# Interface edits in a minibinder against an IS200/IS605 family transposase

The target was an IS200/IS605 family transposase from Thermoprotei.

Target sequence: MERASDEYYSTRYAKYYCGYHFVWIPRYRKNILVGSVAERLKELIVQIAELDLGCSVKALQVTSDHVHLFVVCPPRLAPAEIIKHIKGKSARLLMQEFPELRSRVGDGKLWTREYFVSTVGHVSKEMIQRYIEQQRKRGDDNAEEEN

Starting binder sequence: QEEEEENGEPLVQYFSDNLTVYVFKENGLLRIIIIQYEEDEDDDPKPIEREDAYAKNVDEVKEVLENLGVMSKLSIRILIEQLEEVLKLKQ

Predicted complex (target, then binder):
């Protein structure tokens, strides 16, 4: 099976396109991931995914109460390893750069231990990006969450 | 262990310390596998309960998860929204 796409990861044995849509949740959702903190978090997530893991970030959105990441990764990396590394290092580096967050996040845990993942495979990049952009709109509409 | 005979890739997966949820598309239905683990955080937690359910549509998936009472309202909402979007993407 062969696709003429530069975005596919290739190995000597097979060509695979391991795309994942991850979602995860901060422990203290309100007013933590906003402004410069949110923008820096996005930068850190991209750096960790691309430089540490060799993945390619295709879409990333930080909302008021969760993070959406679409990432394409080498087939050798298990999804659990990918998300554990991103969550762990992003939390450590973010709190190092914004020490005031430590008083807001309790025992130094920025994220809950939960995560959601779907394998998107060879689905169109545009469709995935559209889905993630809709999450920004829905994040704005989450005022219905009984605040 | 691996009991995924011909299930294929899950549409969505959810993980926490004591709960795993998979949703698969199987023969025109949505198959929901829910595995609960011991709440003690051992390096190798043991499953204490497994639920295997079938749903005709996303609303029935939501009902199954709500009736079990093992997930927060926010986590159910996120899983359902992700499931809905994955189903649209695969159409």

None of these binders was made or assayed, and all structures and outcomes are computed predictions.

## Gln13Phe, Gln82Arg and Leu89Arg

In the binder's first strand, Gln13 paired backbones with target Val117. In its second helix, Gln82 hydrogen-bonded to target Ser118 and the His21 backbone, and Leu89 rested on target Met127. The mutant scored far below the starting design. It could not be placed reliably on the target, so no contacts explained the loss.

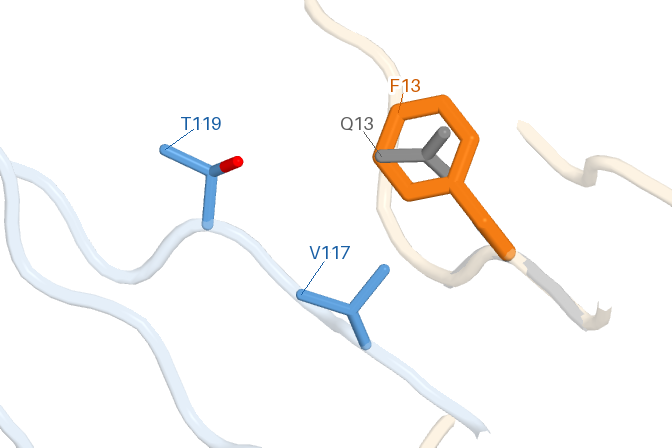
Gln13Phe near target Val117 and Thr119, overlaid on the earlier pose, with the old side chain gray, the new one orange and target residues blue. These views use one predicted model apiece and draw its polar contacts as dashes; the text follows the consensus of the predictions, so the two can differ.

## Glu9Trp and Gln82Ser

These edits replaced Glu9, a loop residue hydrogen-bonded to target Thr119, and Gln82, the link to target His21 and Ser118. Predicted binding was much weaker. Trp9 found no stable partner, and Ser82 only grazed target His21 and Val23. Serine was probably too short to make glutamine's hydrogen bonds, though either edit could have been costly.

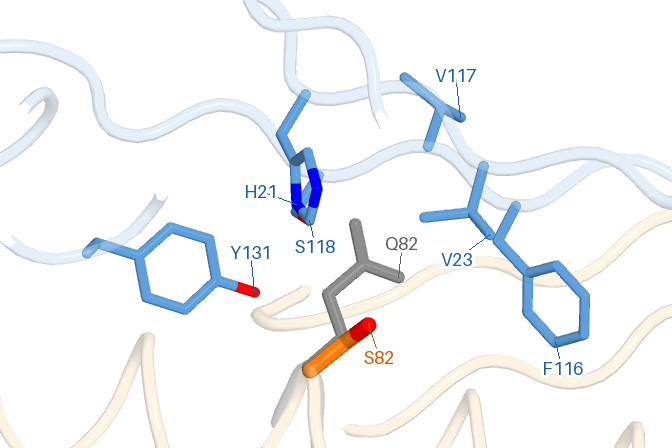
Gln82Ser near target His21, Val23 and Ser118.

## Glu41Gln and Ser75Tyr

Loop residue Glu41 had no regular partner, whereas Ser75, in the second helix, hydrogen-bonded to target Glu114 and touched Phe116. Computed binding went down sharply. Gln41 remained free, while Tyr75 lay against target Val23, Ile25, Glu114 and Phe116 without the hydrogen bond. The binder shifted, perhaps to accommodate the ring, and its Gln82 lost the bond to target His21.

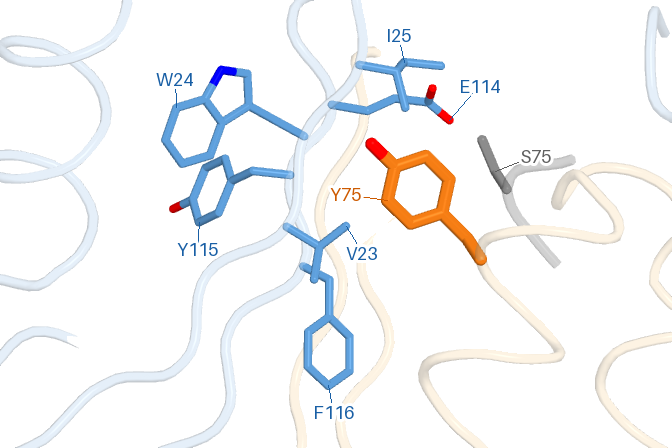
Ser75Tyr among target Val23, Ile25, Glu114 and Phe116.

## Gln13Leu and Glu81Gln

Gln13 had paired with target Val117, and helix residue Glu81 had made no lasting contact. The combination was computed to be highly unfavorable. Leu13 preserved the pairing and Gln81 brushed target Arg138, so the contacts offered no clear explanation.

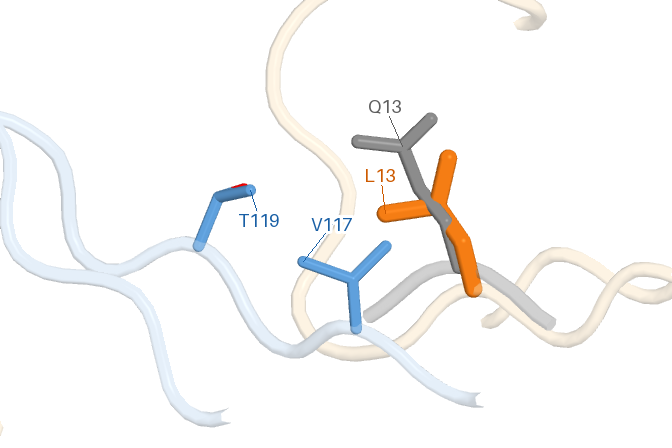
Gln13Leu beside target Val117 and Thr119.

## Leu11Met, Val12Ser and Glu85Leu

Strand residues Leu11 and Val12 lightly touched the target strand around Ser118, and helix residue Glu85 leaned on target Tyr131. Predicted binding was essentially unchanged, and the starting design was retained. Met11 made a backbone hydrogen bond to target Ser118, Ser12 skimmed Val117, and Leu85 reached Ile128 as well as Tyr131. Any benefit was apparently small or offset.

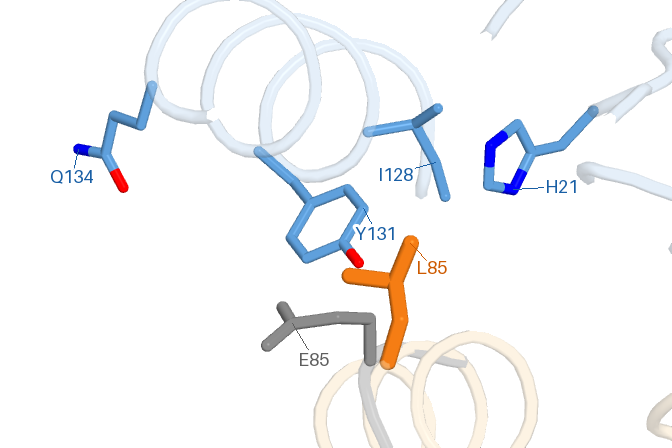
Glu85Leu near target Ile128 and Tyr131.

## Phe15Asn, Lys73Ile and Leu79Met

Strand residue Phe15 paired backbones with target Tyr115 and also contacted Val117. In the helix, Lys73 had no partner and Leu79 touched target Phe116. The edits were predicted to destabilize the complex. Asn15 kept the pairing and added a hydrogen bond to Tyr115 but lost Val117, while the helix positions behaved as before. A polar amide may have suited this surface poorly, although its effect was not isolated.

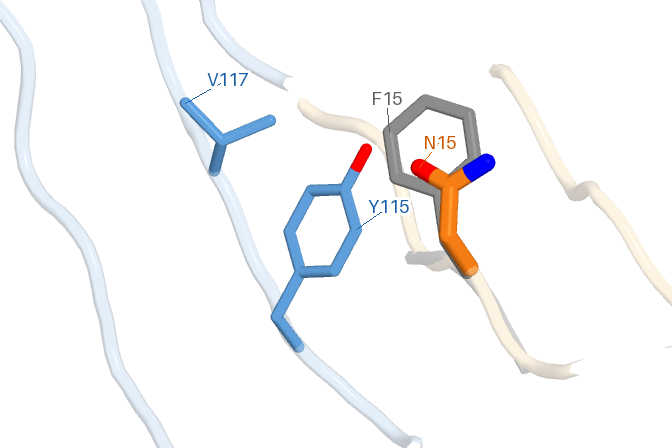
Phe15Asn beside target Tyr115 and Val117.

## Tyr14Asn, Phe15Val and Val86Leu

Strand residue Tyr14 hydrogen-bonded to target Glu114 and lay against Phe116, Phe15 covered target Tyr115 and Val117, and helix residue Val86 just reached target Ser118. This mutant scored far below the starting design. No dependable binding arrangement emerged, leaving the loss of aromatic packing along the strand as only a possible cause.

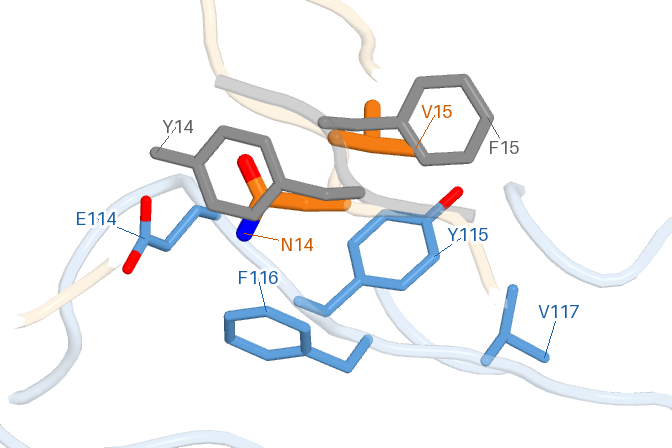
Phe15Val and Tyr14Asn opposite target Glu114 through Val117.

## Leu74Tyr, Gln82Thr and Leu89Met

Along the helix, Leu74 contacted target Ile25 and Arg29, Gln82 bonded to target His21 and Ser118, and Leu89 met target Met127. Computed binding went down steeply. Tyr74 kept leucine's partners and Met89 moved to target Phe70, but Thr82 made only glancing contacts. As with serine, the missing hydrogen bonds were a likely cost.

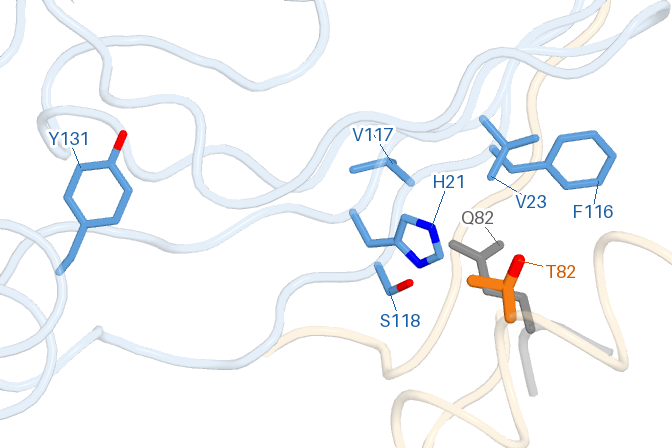
Gln82Thr near target His21, Val23 and Ser118.

## Leu74Tyr and Glu85Trp

Tyrosine again replaced Leu74, beside target Ile25 and Arg29, now with tryptophan replacing Glu85, beside target Tyr131. Predicted binding was stronger, and this mutant became the best design so far, carrying both edits forward.

Tyr74 stayed on Ile25 and hydrogen-bonded to target Asp65 and His66, while Trp85 contacted target Phe70 and Tyr131. Binder Glu84 also gained a salt bridge to target Arg138. Burying a ring among the target's aromatic residues plausibly helped. The result also suggested that the preceding loss arose from Gln82Thr or Leu89Met.

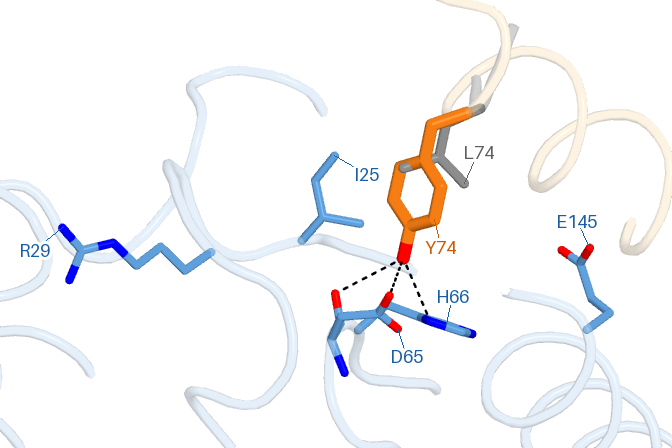
Leu74Tyr among target Ile25, Arg29, Asp65 and His66.

## Ser75Gly and Lys88Tyr

Ser75 bonded to target Glu114 and touched Phe116, while Lys88, farther along the helix, grazed target Gln134. The mutant scored far below the best design so far. Gly75 retained only faint contact with Phe116, and Tyr88 had no consistent partner. Glycine removed the hydrogen bond and may also have loosened the helix.

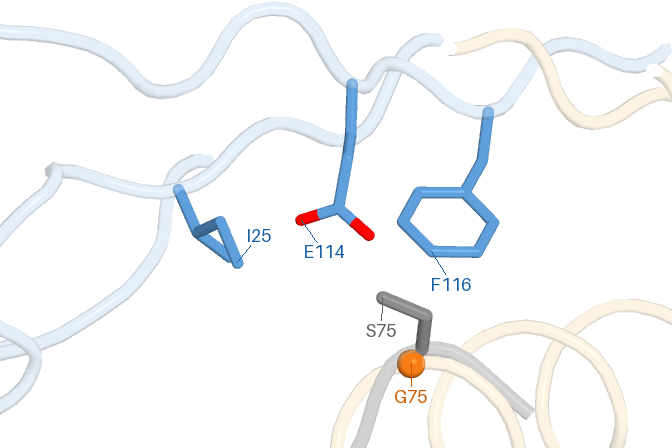
Ser75Gly near target Glu114 and Phe116.

## Asp17Trp, Ser75Ile and Trp85Gly

Loop residue Asp17 formed a salt bridge with target Arg113, Ser75 bonded to target Glu114, and Trp85 lay against target Phe70 and Tyr131. Replacing them was predicted to destabilize the complex greatly. Trp17 and Ile75 touched target Arg113 and Phe116, respectively, without the polar links, and Gly85 scarcely reached Tyr131. Each loss could have contributed.

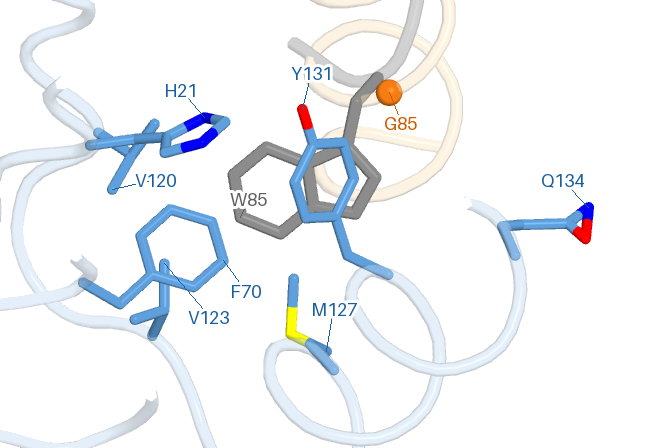
Trp85Gly near target Phe70, Met127 and Tyr131.

## Leu11Ile, Tyr14Lys and Glu84Lys

The Leu11 backbone bonded to target Ser118, Tyr14 engaged target Glu114 and Phe116, and Glu84 paired with target Arg138. Predicted binding became much weaker. Ile11 kept its bond and Lys14 formed a salt bridge with Glu114, but Lys84 lost contact. The new charge pair apparently could not make up for removing the ring, reversing the charge near Arg138, or both.

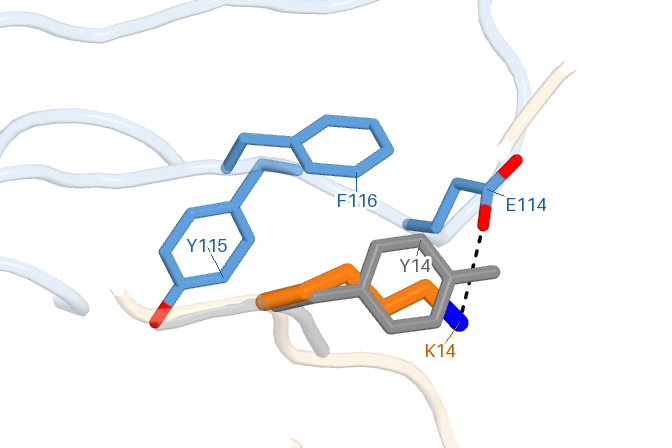
Tyr14Lys beside target Glu114 and Phe116.

## Asp42Asn and Gln82Thr

Asp42 lay in a loop without stable target contacts, while Gln82 hydrogen-bonded to target His21 and touched Ser118. The pair was computed to be unfavorable. Asn42 stayed unengaged, and Thr82 lost the hydrogen bonds. With only one edit at the interface, this was the clearest suggestion that position 82 needed glutamine's reach.

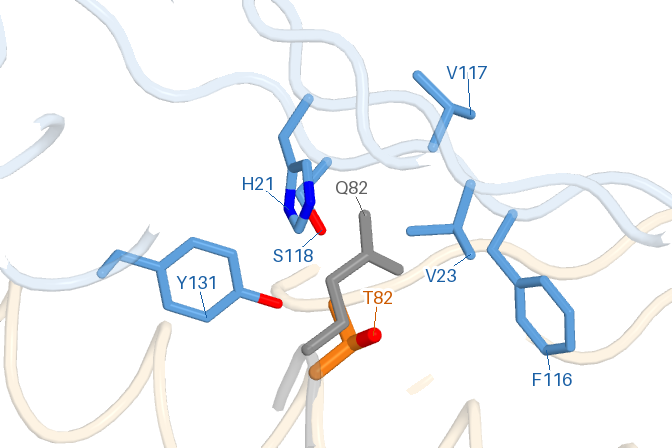
Gln82Thr near target His21, Val23, Ser118 and Tyr131.

## Ser75Asn, Leu79Asn and Glu84Gln

Ser75 and Leu79 both touched target Phe116, with Ser75 also bonding to target Glu114, and Glu84 paired with target Arg138. The mutant scored far below the best design so far. Its position on the target was uncertain, so a mismatch between the polar amides and Phe116 remained conjecture.

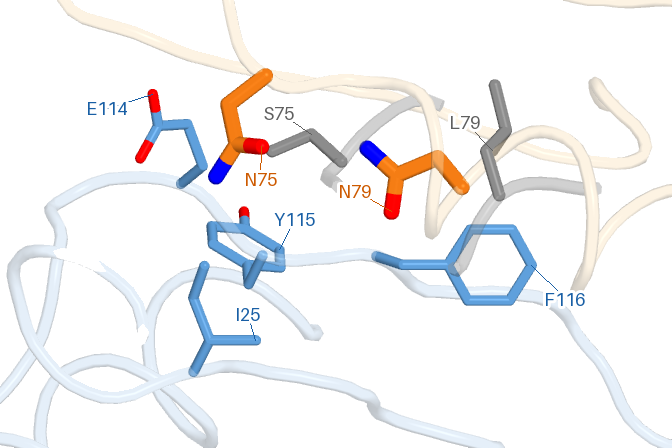
Ser75Asn and Leu79Asn near target Glu114 and Phe116.

## Phe15Ala, Ser75Arg and Trp85Phe

Phe15 contacted target Tyr115 and Val117, Ser75 met target Glu114 and Phe116, and Trp85 rested on target Phe70 and Tyr131. Computed binding went up, and all three edits entered the best design so far.

Ala15 preserved the backbone pairing, which required no large side chain. Arg75 formed a salt bridge with Glu114 while lying against Phe116. Phe85 kept tryptophan's partners and added target Val123 and Met127, although binder Tyr74 lost some contact with target Asp65. Charge complementarity and a better-fitting ring were both plausible contributors.

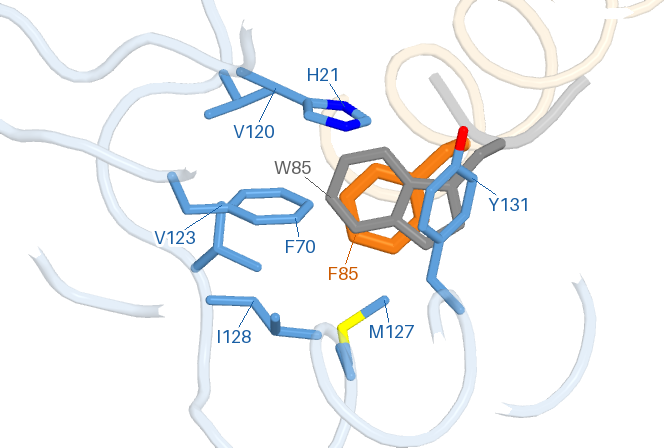
Trp85Phe among target Phe70, Val123, Met127 and Tyr131.

## Tyr14Met and Ser72Ile

Tyr14 hydrogen-bonded to target Glu114 and touched Phe116, whereas loop residue Ser72 had no lasting partner. The edits were computed to be strongly unfavorable. Met14 touched both residues but lacked the hydrogen bond, and Ile72 remained unengaged. This pointed to tyrosine's hydroxyl-bearing ring, without excluding an effect on the loop.

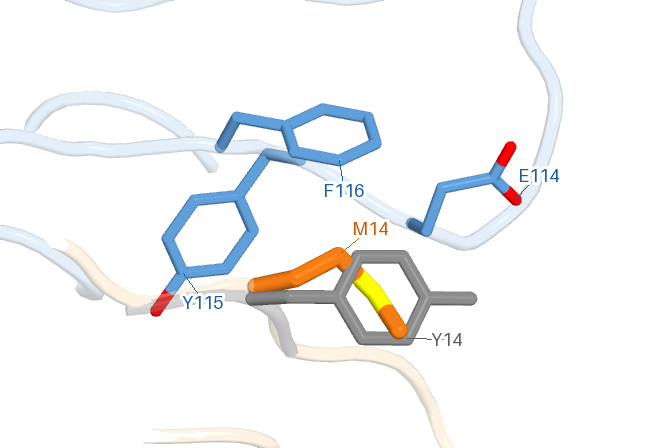
Tyr14Met beside target Glu114 and Phe116.

## Ser16Glu, Arg75Met and Leu89Ile

Strand residue Ser16 brushed target Arg113 and Glu114, Arg75 paired with that glutamate, and Leu89 contacted target Val120, Val123 and Met127. Predicted binding was far weaker. Glu16 brought a negative charge close to Glu114, Met75 gave up the salt bridge, and Ile89 lost Val123. Binder Tyr14 also lost its hydrogen bond, making disruption around Glu114 a likely cause.

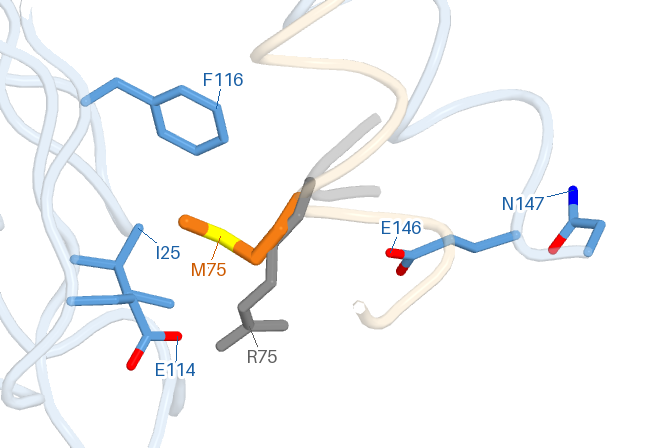
Arg75Met near target Ile25, Glu114 and Phe116.

## The resulting design and the target's preferences

The best design overall carried Phe15Ala, Leu74Tyr, Ser75Arg and Glu85Phe, and its predicted binding was much stronger than that of the starting design.

Final binder sequence: QEEEEENGEPLVQYASDNLTVYVFKENGLLRIIIIQYEEDEDDDPKPIEREDAYAKNVDEVKEVLENLGVMSKYRIRILIEQLEFVLKLKQ

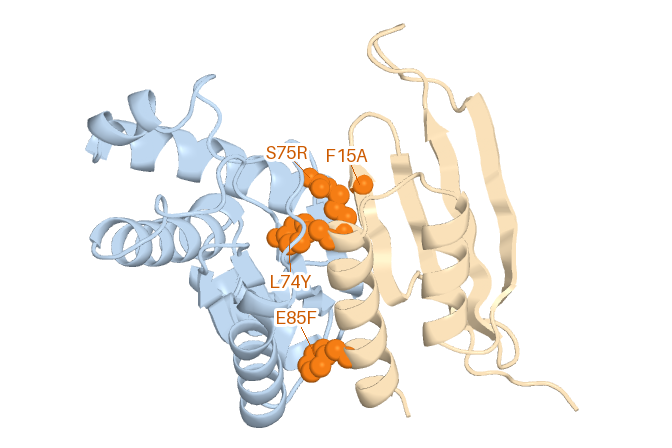
The final complex, with the target pale blue, the binder pale orange and side chains differing from the start shown as orange spheres.

Because edits always came in groups, the preferences of individual positions were inferred. The predictions favored a binder strand pairing through positions 13 and 15 with target Val117 and Tyr115, with glutamine retained at 13 and alanine sufficient at 15. They favored Tyr14 and Arg75, which combined polar bonds to target Glu114 with packing against Phe116, and an acidic residue at 17 beside target Arg113.

Along the helix, they favored tyrosine at 74 near target Ile25 and Asp65, nonpolar Ile78 and Leu79 over target Phe116, and glutamine at 82 reaching the target's His21 backbone. An aromatic ring at 85 and leucine at 89 together covered the target patch of Phe70, Val120, Val123, Met127 and Tyr131. The predictions disfavored mutants that shortened Gln82, replaced Tyr14, stripped the side chain from 85, left 75 without a polar link to target Glu114, or placed another negative charge beside that glutamate.